# Fitting a nanobody to a polyketide cyclase family protein

The binder covers a largely hydrophobic surface where helices meet strands on a polyketide cyclase/dehydrase/lipid transport protein from Actinomycetota. It is a 117-residue nanobody (VHH). All structures and changes in binding described here are computed, and none is measured.

Target sequence: MERLSYIDEHAREVDANRDRAWKAVCRVAGTDPANPSGAMTGFAVESAEEPSRLALHGRHWFSRYQLIFELDEHGPGRTTVRAITRAEFPGPHGKVYRALVIGTGGHVLVVRWMLRKIAAAA

Starting binder: QLQLVESGGGLVQAGGSLRLSCTASGSTFIMGWFRQGPGKEREFVAYISVSSGTTYYADSVKGRFTISRDNAKNTLYLQMNSLKSEDTAVYYCAAIKTPSPFGVAVWGKGTRVTVSS

In silico complex, binder last:
């Protein structure tokens, strides 16, 4: 897949070791083998490097996107989960869409909500 | 699950007007209209941001179509004036639920518009 442009990244500390944080990420993303379901609506799994990196991708009329979770353990029972967004917004209608979701800060709220769900699931 | 229900399609003479409606069963971030003419691929018509009111129109409909929304009724409208035979299509309501690059476009079943000469 052609590399999408970097948009932003956000991080949250999770009160769990990396293995438990990984399971929480996979459960929220719908890729946990113990709780099998599809990935989050609008995403498919691109790659999974347990327990450190999960890459998801998807698309609709306004954007092509990738969401990458990277997990770094920083001592016993503490893991930083980083959510990295890459995206392209094809055509003039996509460019206006970019302003509406990135320029307004709406995307920040969505990603931070996802990270809160992951922390709660860990 | 978010559902979109369109109405207002029908037969109209060239130069005439129609107003399409689309009612959403839940909250949305972006709502818009797409259309698919006979033998053609689905194409973008117009969209509106629910929160900001920002609109965008395809060049082919600019000046003739107006997109608007009644927030109290959770209803999207497309006022179509100066209709031409090339506007004949099935018109689909579409929505994105979250203000993010991510998401799934939710589609209505469509409403048929036929413009006769």
């Amino acid at each position: 897949m052609e590399r999408l442009s970097y948009i932003d990244e956000h991080a949250r500390e999770v009160d769990a070791n990396r293995d438990r944080a990984w399971k929480a990420v996979c459960r929220v993303a719908g890729t946990d083998p113990a709780n099998p379901s599809g990935a989050m609506t609008g995403f498919a799994v691109e790659s999974a490097e347990e327990p450190s990196r999960l890459a998801l991708h998807g698309r609709h009329w306004f954007s092509r996107y990738q969401l990458i979770f990277e997990l770094d353990e920083h001592g016993p029972g503490r893991t930083t989960v980083r959510a990295i967004t890459r995206a392209e917004f094809p055509g003039p209608h996509g460019k206006v869409y970019r302003a509406l979701v990135i320029g307004t800060g709406g995307h920040v709220l969505v990603v931070r909500w996802m990270l809160r769900k992951i922390a709660a699931a860990a | 699950q978010l559902q979109l229900v369109e109405s207002g399609g029908g037969l109209v003479q060239a130069g005439g007007s129609l107003r399409l409606s689309c009612t959403a069963s839940g909250s949305t971030f972006i709502m818009g209209w797409f259309r698919q003419g006979p033998g053609k691929e689905r194409e973008f018509v117009a969209y509106i941001s629910v929160s900001s009111g920002t609109t965008y129109y395809a060049d082919s409909v600019k000046g003739r179509f107006t997109i608007s929304r009644d927030n109290a009724k959770n209803t999207l409208y497309l006022q179509m004036n100066s209709l031409k035979s090339e506007d004949t299509a099935v018109y689909y309501c579409a929505a994105i639920k979250t203000p993010s690059p991510f998401g799934v476009a939710v589609w209505g079943k469509g409403t048929r518009v036929t413009v006769s000469s």

Numbering runs sequentially along each chain, not by an antibody scheme. The binder's CDR3 loop, around positions 96 to 105, touches both helices and strands, while binder F29, Y47 and Y56 lie along the target's helical stretch from P92 to V101. Each step modifies the parent, the best design so far.

## CDR3 and its surroundings

Is I96F likely to make the binder stickier? Binder I96 rests against target H60 and F62.

Yes, likely stickier, and this variant becomes the parent. The phenylalanine keeps both partners, while a few contacts elsewhere come and go. Its larger, flat side chain probably fits those two rings better than branched isoleucine does.

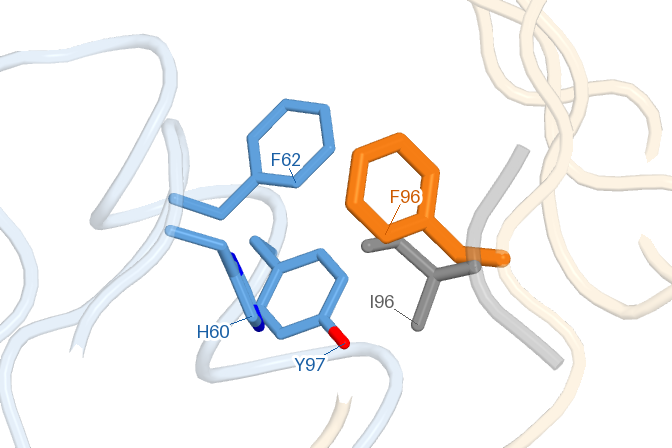
I96F beside target H60, F62 and Y97, with the old side chain gray, the new one orange and target residues blue. These views use one predicted model apiece and draw its polar contacts as dashes; only those that persist from model to model count as bonds in the text.

Is T54I+G103A predicted to bind more poorly than the parent, or more strongly? Binder T54 grazes target V96 and L100, and the backbone of binder G103 hydrogen-bonds to target Y65.

More poorly, by prediction, so the parent stays. The isoleucine settles against target L100, and the alanine's backbone bonds to target H60 in place of Y65. That switch may be costly, but this step cannot separate the substitutions.

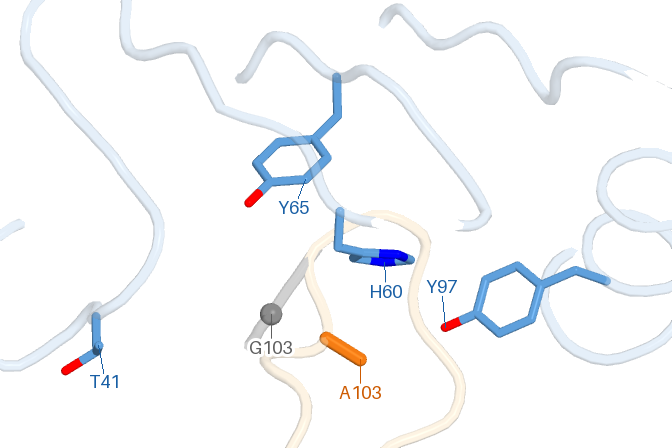
G103A with target T41, H60, Y65 and Y97.

How is binding affected by F96W+P101F+V104S? Binder F96 touches target H60 and F62, and binder V104 touches target T41. Binder P101 nestles among target A87, F89, I102 and H107, its backbone bonding to target H60 and S63.

Very negatively, in the prediction, and none is kept. The tryptophan adds target W61, and the serine only skims target T41 and G42. The phenylalanine at 101 keeps the backbone bonds but trades target A87 for R98 and V101. It may be too bulky for proline's niche, though its effect is not isolated.

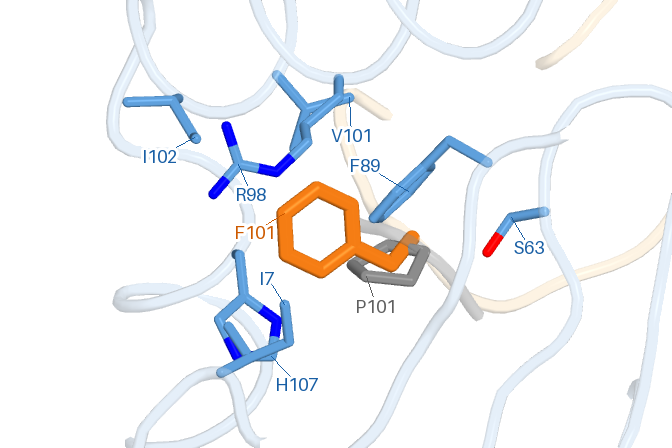
P101F among target residues including F89, R98, V101, I102 and H107.

Would T54Y+P99K+S100W count as affinity maturation? Binder T54 lightly brushes target V96 and L100. Binder P99 lies on target G106 and V110 and shares a backbone hydrogen bond with target H107. Binder S100 bonds to target Y97 and H107 and touches V110.

No, predicted affinity erodes sharply, and the parent stands. The variant cannot be placed reliably, so contacts offer no explanation. Large side chains replacing a compact proline and serine could plausibly disrupt the loop's fit.

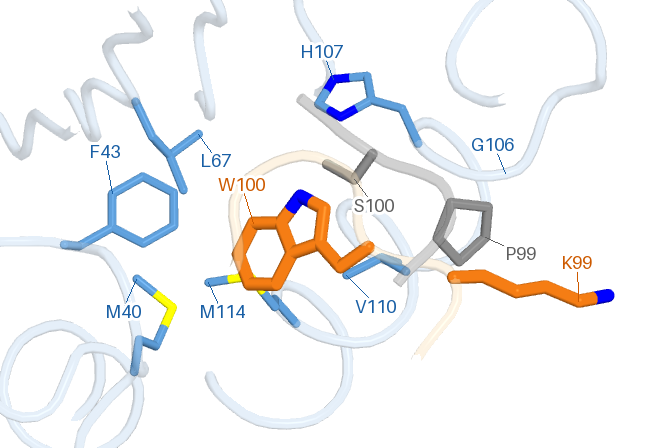
S100W and P99K near target residues including G106, H107, V110 and M114.

## The flanks of the loop

Does V104S weaken or strengthen binding? Binder V104 leans on T41 in a target loop.

Neither: predicted binding is about steady, and the parent keeps valine. The serine hydrogen-bonds to the backbone of target G42, which may offset the lost packing.

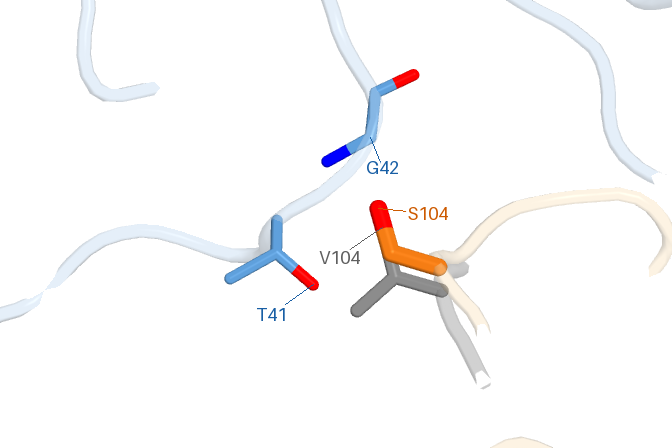
V104S beside target T41 and G42.

Is I30L+T98I likely to make the binder stickier? Binder I30 contacts target Y97 and L100, and binder T98 contacts target V110.

Yes, a tighter hold is predicted, and both substitutions enter the parent. The leucine touches target F62 and Y97, and the isoleucine stays on target V110. Binder F44 and W107 gain contact with target F62 and W61, respectively. A nonpolar partner may suit that valine better than threonine, and leucine may fit the aromatic patch better, but neither earns credit alone.

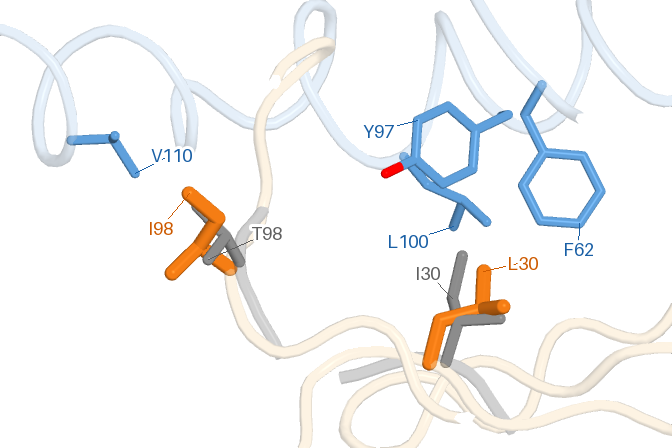
I30L and T98I with target F62, Y97, L100 and V110.

Is K97R+G103A+A105D predicted to bind more strongly or more poorly than the parent? Binder K97 and A105 have no lasting target contact, while binder G103 bonds through its backbone to target Y65.

It is predicted to bind more poorly and is set aside. The new alanine keeps that bond and sits against target H60 and Y65, while the arginine and aspartate find no steady partner. These contacts do not explain the loss.

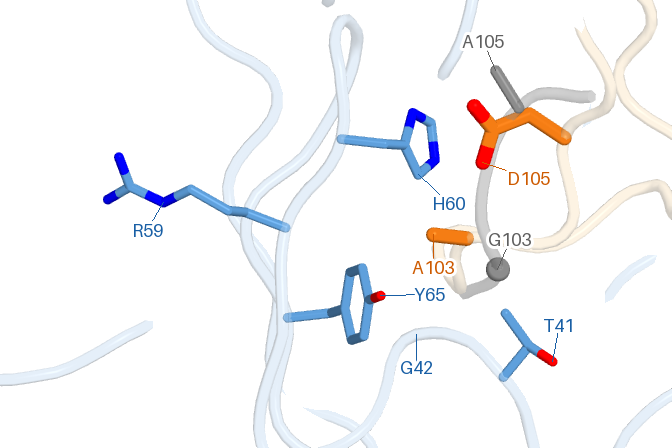
G103A and A105D with target T41, G42, R59, H60 and Y65.

## The loop between helices and strands

How is binding affected by F96P+P99F+S100V? Binder F96 lies against target H60 and F62. Binder P99 and S100 together cover target G106 and V110 and hydrogen-bond to target Y97 and H107.

Predicted binding suffers badly, and the parent is unchanged. No dependable pose emerges. Removing one proline and adding another may reshape the loop, and valine lacks serine's hydroxyl, but these are conjectures.

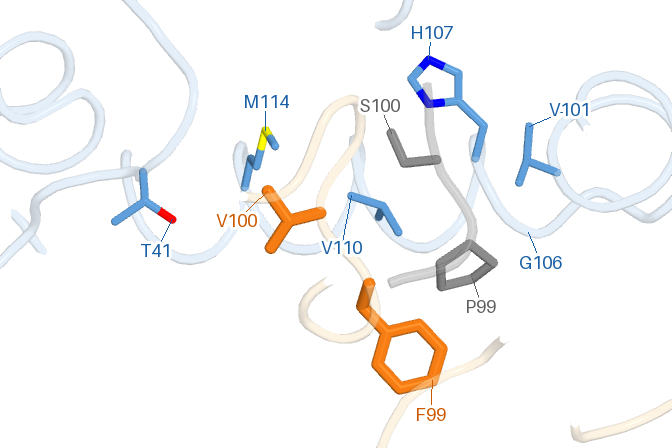
S100V and P99F, laid onto the earlier design's pose, near target G106, H107 and V110.

Would G103A alone be an affinity-maturing substitution? The glycine's contact is its backbone bond to target Y65.

No, it erodes computed affinity, so glycine stays. The bond moves to target H60, and binder T54 loses its packing against target L100. With these neighbours, even an added methyl group seems to shift how the loop sits.

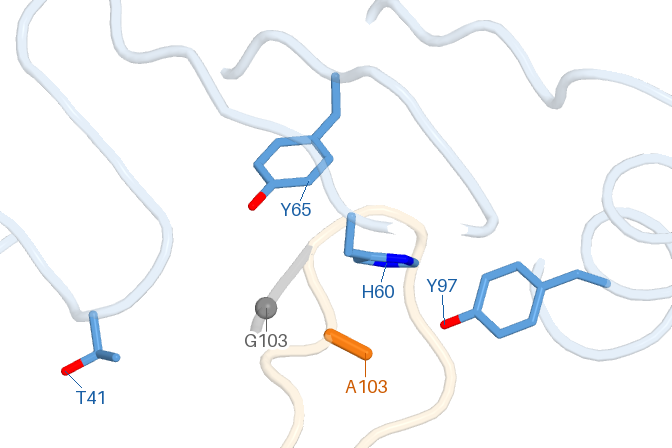
G103A beside target T41, H60, Y65 and Y97.

Does L30I+S100L+V104T weaken or strengthen binding? Binder L30 touches target F62 and Y97, and binder V104 touches target T41. Binder S100 bonds to target Y97 and H107 and meets V110.

It greatly weakens predicted binding and is dropped. The isoleucine trades target F62 for L100, and the threonine stays on target T41. The new leucine keeps the backbone bond to target Y97 but loses the bond to H107. Next door, binder P101 loses target S63 and A87. This suggests that position 100 needs a small polar residue, though the other substitutions may contribute.

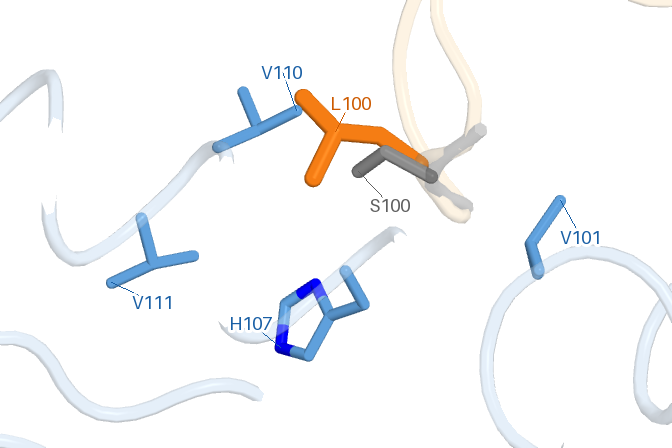
S100L with target V101, H107, V110 and V111.

Is T54I+G103A likely to make the present parent stickier? Binder T54 now rests on target L100, and binder G103 still bonds to target Y65.

No, likely less sticky, and neither is kept. The isoleucine only grazes target V96 and L100, and the alanine's backbone again switches to target H60. Since G103A alone also loses ground, it may account for the result.

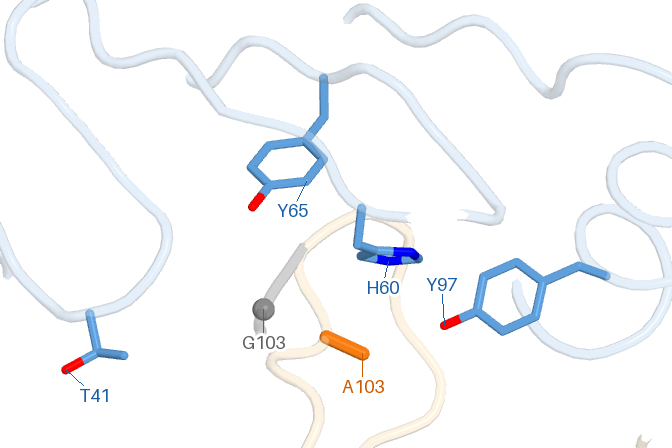
G103A near target T41, H60, Y65 and Y97.

Is F96V+P101L expected to be a poorer or a stronger binder than the parent? Binder F96 meets target H60 and F62. Binder P101 fits among target A87, F89, I102 and H107, with backbone bonds to target H60 and S63.

Far poorer, as modelled, so the parent remains. There is no trustworthy pose to read contacts from. Losing both an aromatic ring and proline's backbone restraint may unsettle the loop.

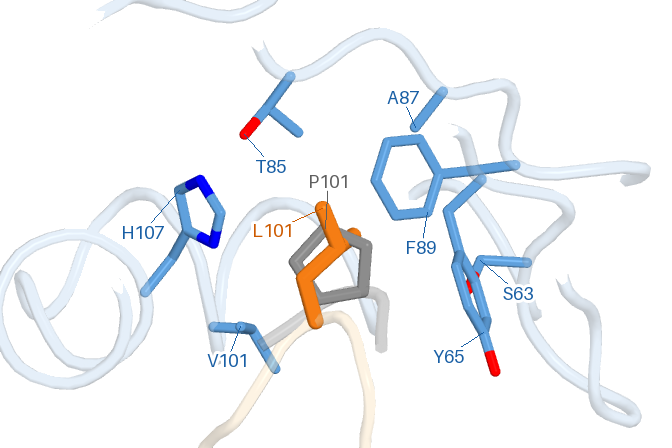
P101L among target residues including S63, A87, F89 and H107.

How is binding affected by A105D alone? Binder A105 makes no persistent contact with the target.

Negatively, according to the prediction, and alanine stays. The aspartate just brushes target H60 and W61, which explains little. Placing a charge near aromatic rings without a firm partner may carry a cost in this parent.

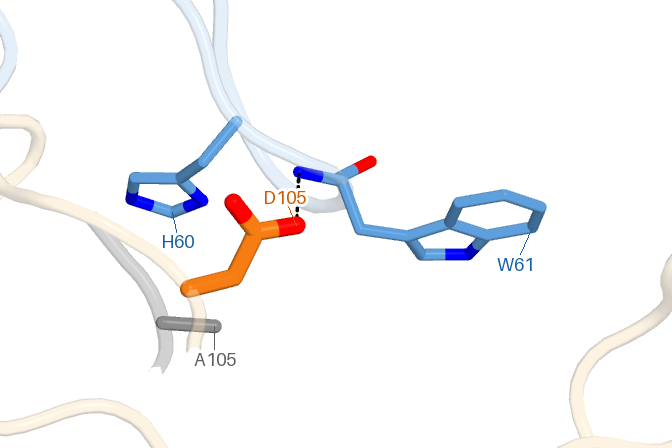
A105D beside target H60 and W61.

## The helical face and the loop's edges

Would F29L+Y56T be considered affinity-maturing? Binder F29 covers target Y97, L100 and V101, and binder Y56 covers target P92, H93 and V96.

No, expected affinity falls steeply, and the parent keeps both rings. The leucine has no stable contact, and the threonine reaches only target V96. Binder Y47 also loses its hydrogen bonds to the backbone of target H93 and Y97. The smaller side chains probably cannot span this helical face, though their separate shares are unknown.

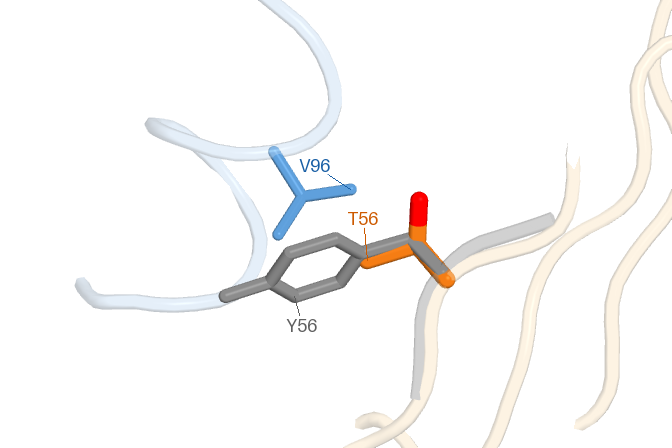
Y56T beside target V96, with the old binder laid onto the new pose.

Does G103A+V104S+A105D weaken or strengthen binding? Binder G103 bonds to target Y65, binder V104 touches target T41, and binder A105 has no regular partner.

It strengthens predicted binding, and all three join the parent. The new alanine presses against target H60 and Y65 while keeping the Y65 bond. The serine has no steady contact, and the aspartate skims target H60.

Singly, G103A and A105D are unfavorable and V104S is neutral on an earlier parent, so the substitutions appear to depend on one another. Serine may let the loop accommodate its altered neighbours. Contacts cannot settle this, because the alanine makes the same ones in the unfavorable K97R+G103A+A105D.

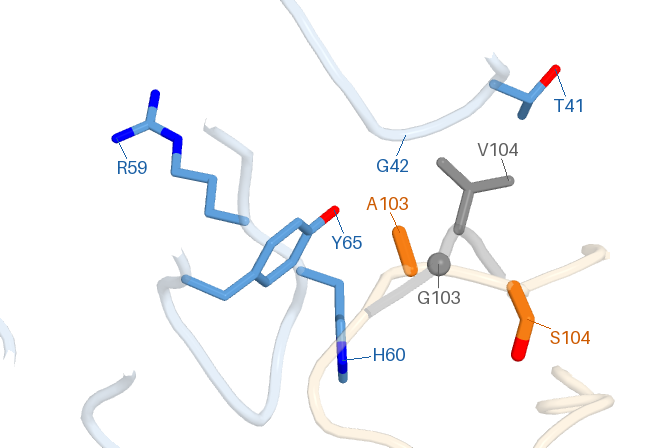
G103A and V104S with target T41, G42, R59, H60 and Y65.

Is F29A+I98P+S100E likely to make the binder stickier? Binder F29 lies on target Y97, L100 and V101. Binder I98 and S100 touch target V110, and the serine bonds to target Y97 and H107.

No, likely far less sticky, and the parent is retained. The variant's placement is uncertain. Removing a ring, constraining the backbone and putting a charge in mostly nonpolar surroundings could each contribute.

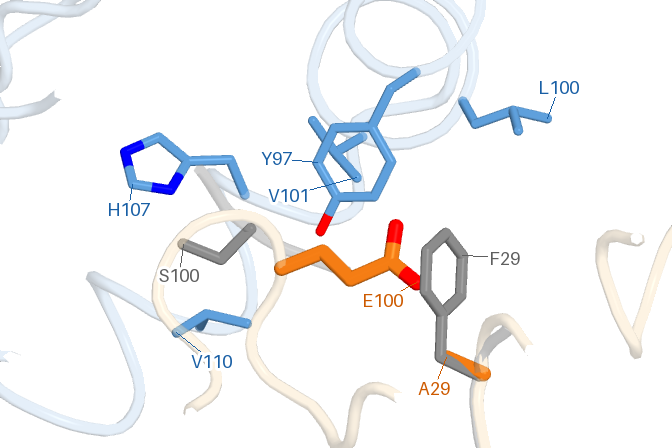
S100E and F29A, laid onto the earlier design's pose, with target Y97, L100, V101, H107 and V110.

## The whole interface

The best design carries I30L+I96F+T98I+G103A+V104S+A105D. It is predicted to bind far better than the starting binder, with a confidently modelled interface.

Final binder: QLQLVESGGGLVQAGGSLRLSCTASGSTFLMGWFRQGPGKEREFVAYISVSSGTTYYADSVKGRFTISRDNAKNTLYLQMNSLKSEDTAVYYCAAFKIPSPFASDVWGKGTRVTVSS

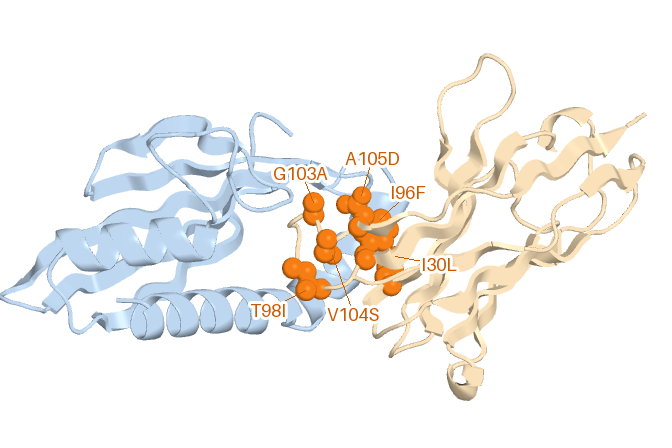
The final complex, with the target pale blue, the binder pale orange and side chains that differ from the start as orange spheres.

What does this target want from a binder?

The predictions favor a CDR3 with phenylalanine at 96 against target H60 and F62, and a compact proline-serine-proline run at 99 to 101 that hydrogen-bonds to both helices and strands. Binder F102, never varied, fills a hydrophobic site that includes target F43, Y65, L67 and M114. Along the helical face they favor keeping the aromatic binder residues F29 and Y56, alongside the untested Y47. Nonpolar binder L30 and I98 are favored as a pair, and binder A103, S104 and D105 as a set.

They argue against introducing G103A or A105D alone, and against shrinking the rings at 29 and 56 together. Above all, they favor leaving binder positions 99 to 101 intact: every combination that puts a bulkier or charged residue there is predicted to bind far more weakly.